Scientist: What surface of the target does this binder cover?

Colleague: A strand, the helix beside it and nearby loops on 4a-hydroxytetrahydrobiopterin dehydratase from Pseudomonadota. The binder is a nanobody that reaches them mainly through its CDR2 and CDR3 loops. All structures and binding outcomes here are computed predictions, not measurements.

Scientist: The target sequence is: MNDDFQGWERRDKPPTLFRRFAFAQYAQTRAFLDALSALSEEIQRHPQNINFGTTYVNITIGAVDDTALSAEDEQFAGRIAALAERGE

The starting nanobody is: QVQLVESGGGLVQAGGSLRLSCAVSGRTSDIAFTGWFRQAPGKEREFVAGIIVLIGMKYVADSAKGRFTISRDNAKNSVYLQMDSLKPEDTALYYCAASLSSWVDIETLGGEMDYWGQGTQVTVSS

Co-folded model of the target and the binder:
Amino acid sequence: MNDDFQGWERRDKPPTLFRRFAFAQYAQTRAFLDALSALSEEIQRHPQNINFGTTYVNITIGAVDDTALSAEDEQFAGRIAALAERGE
Amino acid sequence: QVQLVESGGGLVQAGGSLRLSCAVSGRTSDIAFTGWFRQAPGKEREFVAGIIVLIGMKYVADSAKGRFTISRDNAKNSVYLQMDSLKPEDTALYYCAASLSSWVDIETLGGEMDYWGQGTQVTVSS
Repeated sequence: MNDDFQGWERRDKPPTLFRRFAFAQYAQTRAFLDALSALSEEIQRHPQNINFGTTYVNITIGAVDDTALSAEDEQFAGRIAALAERGE
Repeated sequence: QVQLVESGGGLVQAGGSLRLSCAVSGRTSDIAFTGWFRQAPGKEREFVAGIIVLIGMKYVADSAKGRFTISRDNAKNSVYLQMDSLKPEDTALYYCAASLSSWVDIETLGGEMDYWGQGTQVTVSS
């Protein structure tokens, strides 16, 4: 198990950040997803992998190869986490 | 049960623009992701751009960033790809595709699409 990065699970093969966001009900999950979409449009970045249901969103950030996580990847992860704190 | 019909392809000079359209019909209420793929001669089909329908979140491949813009008209169930600053390497058969899955992973996305159009040819001359 890799060390966490500010609430994100750090993975090494490939270097990525993973986080599961959980919400009490759909309205909160939807608000988070809408905010994530707006952020993605603003900064012209998107998660490498996203999966979501009624009360959760799983997000993976980073490259698919062995390229190291960039400062931009880490900034993106931090901004996404901030969105979840607003909706909780 | 979903039908996808592409249009708007053609021959264009490098630096030019084209707008592709995809009309989506049939049982469209369960579509979770829709977008565009392309296949150049002798190459594997690759992702170009897509939209997570529920939230309008857009994905654009690195090779197309800054040049291609994807959009969707929810009322018409139509998906558009605006292609600007076209290059000869953009020459390919462009496919509209749709998935019932809410999972998006750029590496595996092509294998997870449930419906495909027949494709529209884009040829960019030098």

Numbering runs sequentially along each chain, without an antibody scheme, and the reference is the best design so far. Does S102->R + W103->E, in CDR3, give better affinity than the start?

Colleague: Yes, far better predicted affinity, so this variant becomes the reference. Like the tryptophan, E103 rests against target N51, but it adds a hydrogen bond to target N49, whose amide suits a carboxylate. R102 stays against target F52 but loses the serine's hydrogen bond to that residue's backbone. This comparison alone cannot divide the credit.

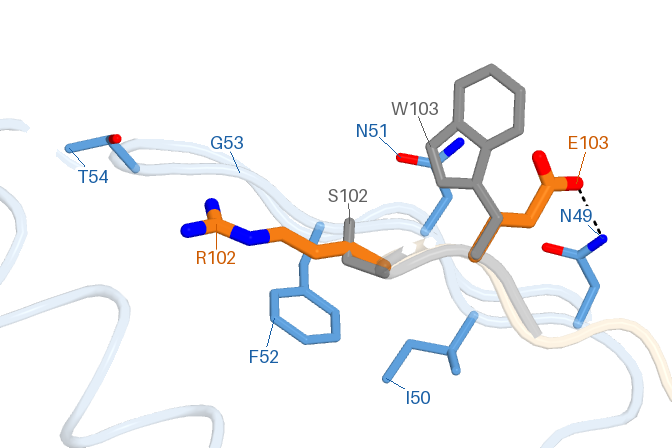
S102->R + W103->E, with old side chains gray, new ones orange and target residues, including N49, N51 and F52, blue. Each close-up shows one of several predicted models, with close polar atoms joined by dashes; the description keeps to bonds found in a majority of the models.

Scientist: Is V104->F an upgrade over that reference?

Colleague: No, it's a large predicted downgrade. This CDR3 residue keeps its backbone pairing with target I50, but the side chain leaves I50 for target F52. CDR2 contacts also rearrange, with binder Y59 losing its hydrogen bond to target P47. The ring may be too bulky for the place valine fills.

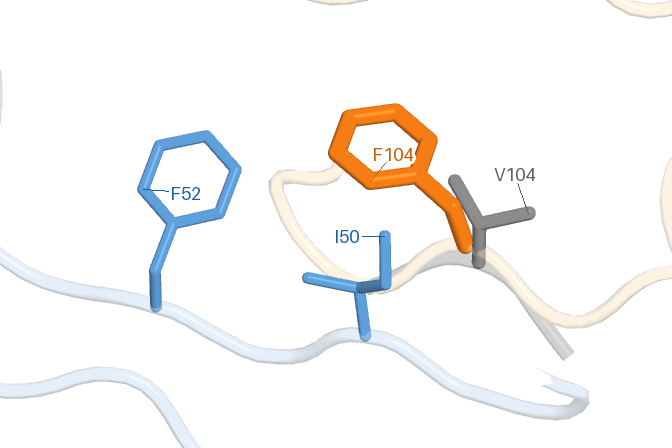
V104->F beside target I50 and F52.

Scientist: Is the reversion R102->S likely to hurt the interaction?

Colleague: Yes, it is predicted to hurt, so arginine stays. With E103 present, both residues lie against target F52, and the contacts don't explain the difference. The comparison does suggest that arginine contributes something of its own to the earlier pair.

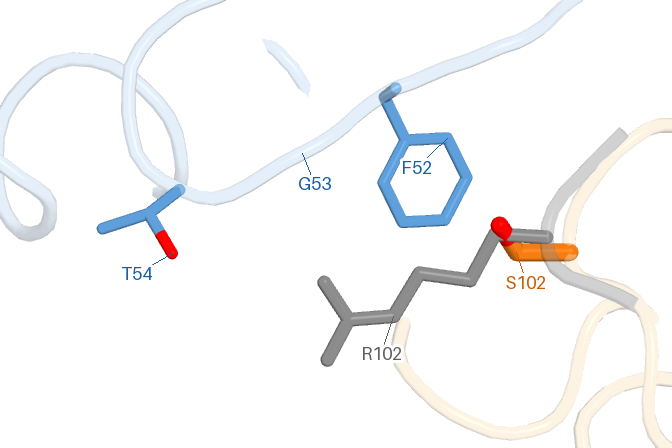
R102->S near target F52, G53 and T54.

Scientist: Relative to the reference, would R102->N raise or lower binding?

Colleague: Raise it, by the prediction, and N102 is carried forward. It keeps the contact with target F52 and adds a hydrogen bond between their backbones. Since that bond uses main-chain atoms, asparagine probably helps indirectly, letting CDR3 lie along the target strand better than arginine or serine does.

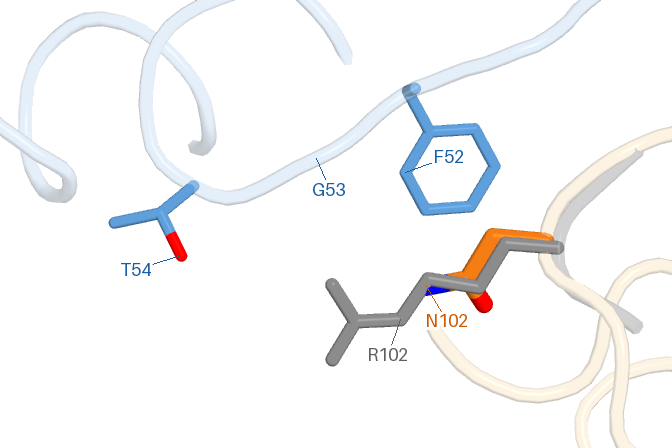
R102->N near target F52, G53 and T54.

Scientist: Does M57->K + I106->E give better affinity than the reference has?

Colleague: No, far poorer predicted affinity. In the reference, M57 of CDR2 nestles among target L36, S37, S40 and P47, while I106 of CDR3 touches target H46, Q48 and V64. The variant cannot be placed reliably, so its contacts are unknown. Burying charge where nonpolar side chains sit may be costly, but neither substitution can be blamed alone.

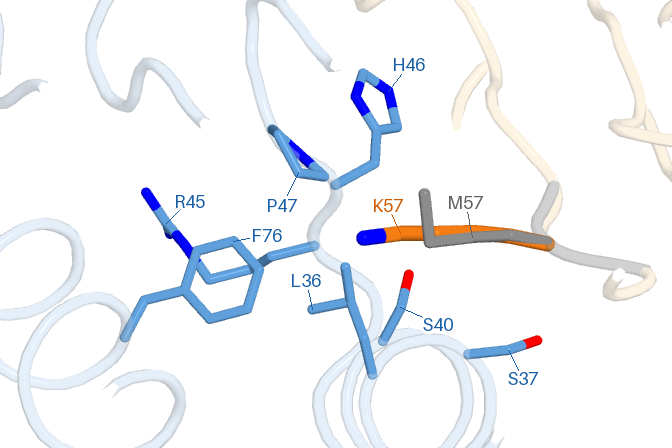
M57->K, laid onto the earlier design's pose, among target L36, S37, S40 and P47.

Scientist: Is I106->T an upgrade for binding?

Colleague: Yes, it's a predicted upgrade and the new reference. Threonine gives up isoleucine's contacts with target H46 and V64, but keeps the packing and backbone pairing with target Q48 and adds a further hydrogen bond to it. It retains a branched shape while offering a hydroxyl, which plausibly suits the glutamine.

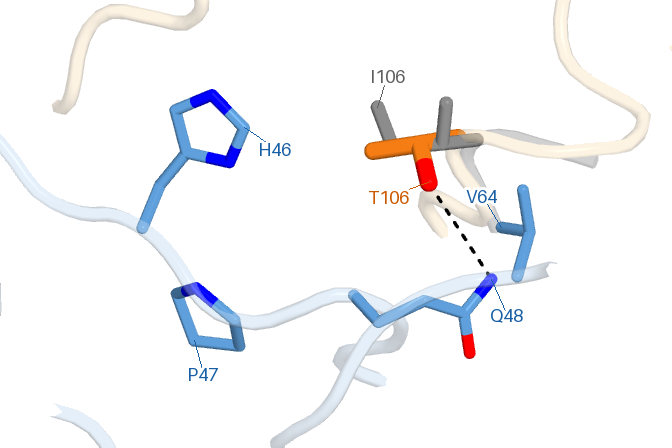
I106->T beside target H46, P47, Q48 and V64.

Scientist: Would Y59->S, in CDR2, be likely to hurt the interaction?

Colleague: Yes, the prediction is that it hurts badly. Y59 leans on target H46 and hydrogen bonds to the backbone of target P47. With serine, no dependable binding arrangement emerges. Serine also has a hydroxyl, but probably cannot reach that far, and it has no ring to set against the histidine.

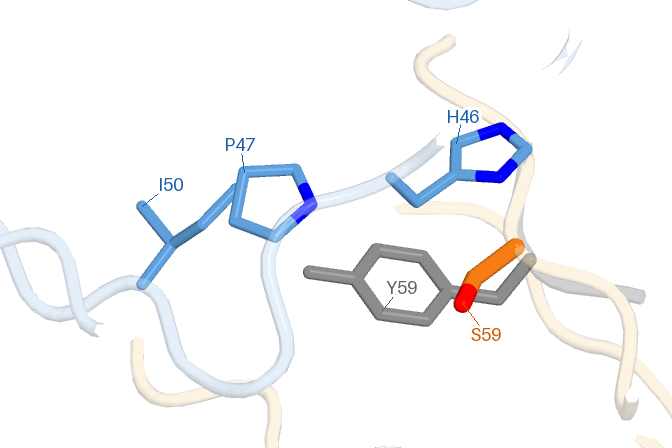
Y59->S near target H46, P47 and I50.

Scientist: Would I55->N + E103->K be expected to raise or lower binding?

Colleague: It is expected to lower it sharply. In the reference, I55 of CDR2 covers L33 and S37 on the target helix, and E103 hydrogen bonds to target N49. The variant's position on the target is uncertain. Asparagine removes nonpolar surface and lysine reverses a charge, so either or both could be responsible.

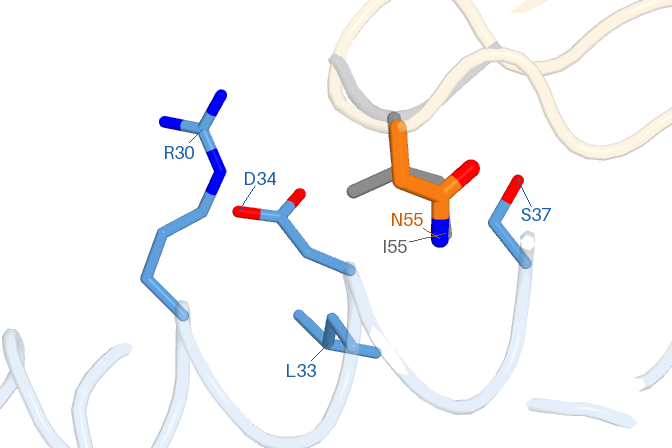
I55->N, laid onto the earlier design's pose, beside target R30, L33, D34 and S37.

Scientist: Does E103->S improve on the reference's affinity?

Colleague: No, modelled affinity is far poorer. Serine still touches target N51, but the hydrogen bond to target N49 disappears, as does the extra one between binder T106 and target Q48. Glutamate's reach and carboxylate may help steady this whole stretch of CDR3, and E103 stays.

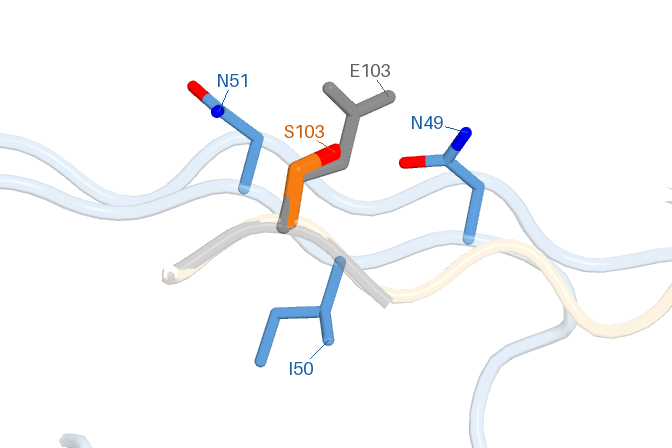
E103->S beside target N49, I50 and N51.

Scientist: Is T106->G an upgrade over the reference?

Colleague: No, it's a predicted downgrade. Glycine only grazes target Q48, without threonine's hydrogen bonds. Its neighbors suffer too: binder D105 loses hydrogen bonds to target Q48 and N49, and binder E107 leaves target V64. A more flexible backbone with no side chain probably loosens this end of the loop.

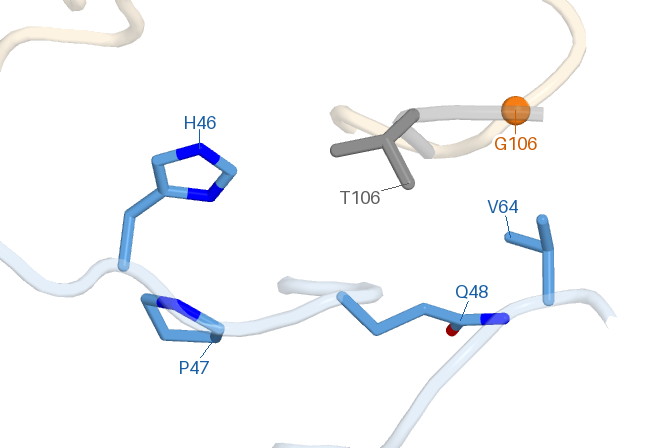
T106->G near target H46, P47, Q48 and V64.

Scientist: Is Y59->N likely to harm the interaction?

Colleague: Yes, the predicted harm is large. Tyrosine's contacts with target H46 and P47 give way to a complex too uncertain to interpret. Asparagine can donate a hydrogen bond, but that ability seems insufficient without the length and flat surface of the ring.

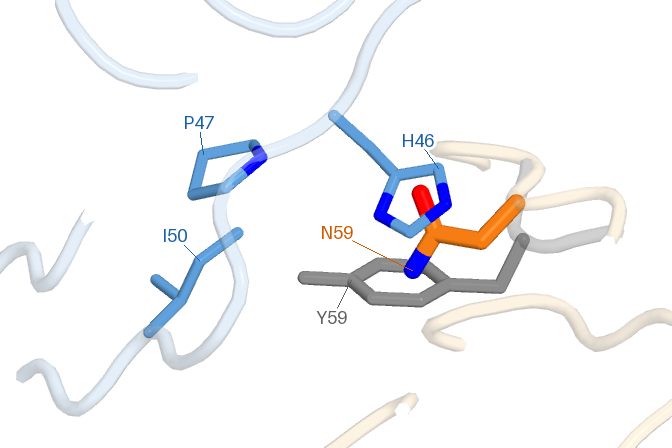
Y59->N near target H46, P47 and I50.

Scientist: Would Y59->K raise or lower binding relative to the reference?

Colleague: Lower it greatly, as computed, with no trustworthy placement of the nanobody. Lysine has length, but its flexible, charged chain is probably a poor substitute for a rigid ring that rests on target H46 and points a hydroxyl at the backbone of target P47.

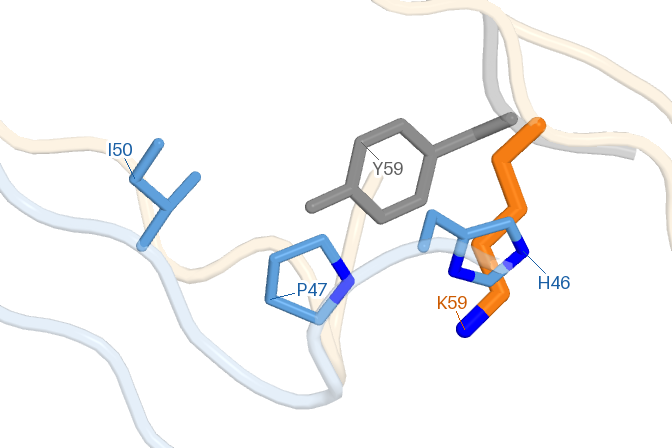
Y59->K, laid onto the earlier design's pose, near target H46, P47 and I50.

Scientist: Does M57->Q give the binder better affinity?

Colleague: No, much poorer predicted affinity. Methionine fits between L36, S37 and S40 of the target helix and P47 of the following loop, whereas the glutamine variant has no reliable bound structure. The side chains are similar in length, so polarity is the likelier problem. That agrees with the variant carrying lysine here.

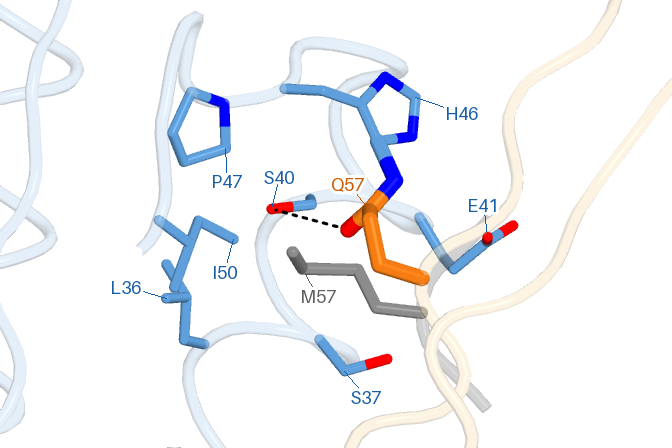
M57->Q among target L36, S37, S40 and P47.

Scientist: Is I55->Y an upgrade?

Colleague: No, it's a steep downgrade in modelled binding. Tyrosine keeps target L33, reaches target Y26, R30 and F52, and hydrogen bonds to the backbone of target G53. However, it abandons target S37, and binder M57 loses both its backbone hydrogen bond to that serine and its contact with target S40. The larger ring seems to gain its contacts by unseating CDR2 from this part of the helix.

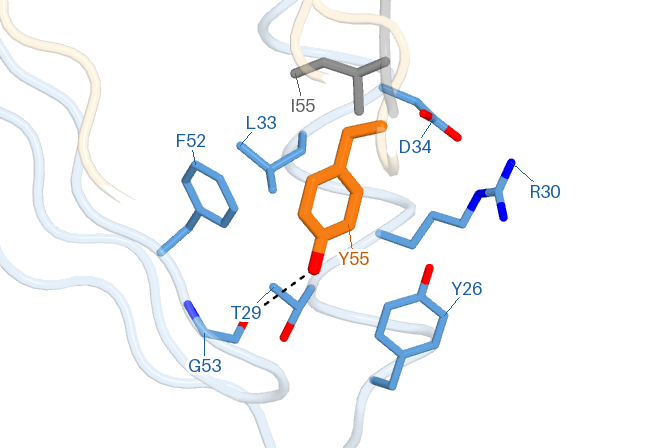
I55->Y among target Y26, R30, L33, F52 and G53.

Scientist: Is Y59->D likely to hurt binding?

Colleague: Yes, severely, according to the prediction. Its geometry is too uncertain to show whether anything replaces tyrosine's contacts with target H46 and P47. Aspartate is short and, when charged, cannot donate a hydrogen bond to a backbone carbonyl. As with serine, asparagine and lysine, the missing ring is a plausible common cause.

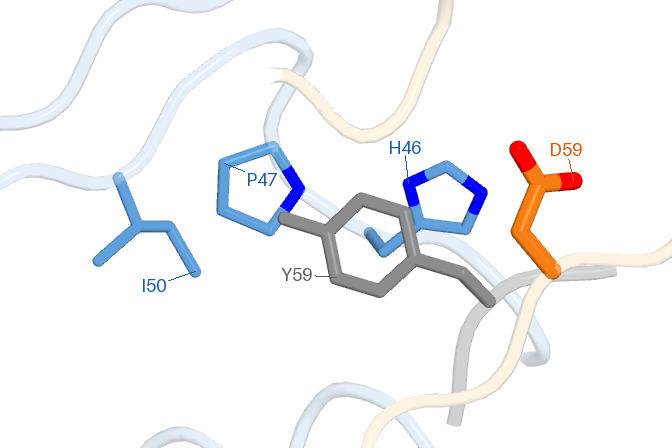
Y59->D near target H46, P47 and I50.

Scientist: Would L54->A, in CDR2, be expected to raise or lower binding?

Colleague: Lower it, by a wide predicted margin. Alanine keeps the backbone hydrogen bond to target R30 but loses leucine's packing against it. Binder I55 now touches that arginine, and both it and binder M57 lose their backbone hydrogen bonds to target S37. Leucine's bulk may hold CDR2 in register along the helix.

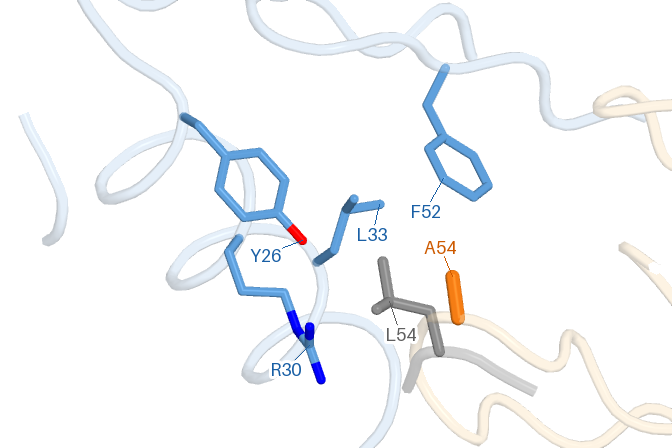
L54->A near target Y26, R30, L33 and F52.

Scientist: Which design is best overall?

Colleague: The one carrying S102->N + W103->E + I106->T. It is predicted to bind far better than the start, and its interface is modelled with confidence. Its sequence is: QVQLVESGGGLVQAGGSLRLSCAVSGRTSDIAFTGWFRQAPGKEREFVAGIIVLIGMKYVADSAKGRFTISRDNAKNSVYLQMDSLKPEDTALYYCAASLSNEVDTETLGGEMDYWGQGTQVTVSS

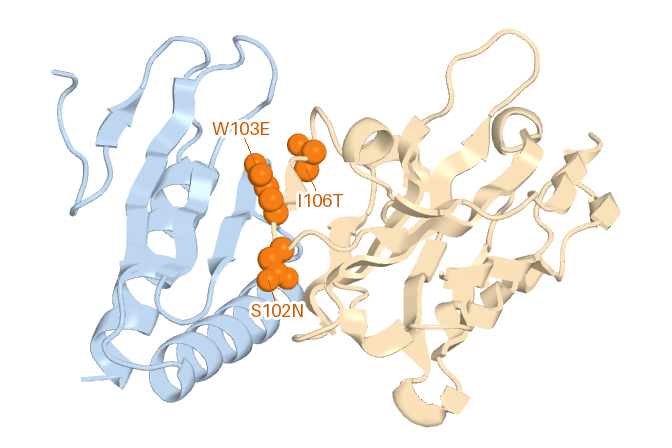
The whole final complex, with the target pale blue, the binder pale orange and side chains that differ from the start as orange spheres.

Scientist: What does this target want from a binder?

Colleague: Along the target strand, the predictions favor a CDR3 that pairs backbone to backbone: binder N102 with target F52, binder V104 with target I50, and binder T106 with target Q48. They prefer asparagine at 102 and compact valine at 104, with glutamate at 103 and threonine at 106 offering hydrogen bonds to the target's N49 and Q48.

On the helix and adjoining loop, they favor the original CDR2: aliphatic L54 and I55 against target R30 and L33, nonpolar M57 between helix and loop, and aromatic Y59 at target H46 and P47, with the backbone hydrogen bonds to target S37 intact. In the binder, they argue against bulky rings at 55 and 104, trimming 54, 103 or 106 to very small residues, and putting polar or charged side chains in place of M57 or the ring of Y59.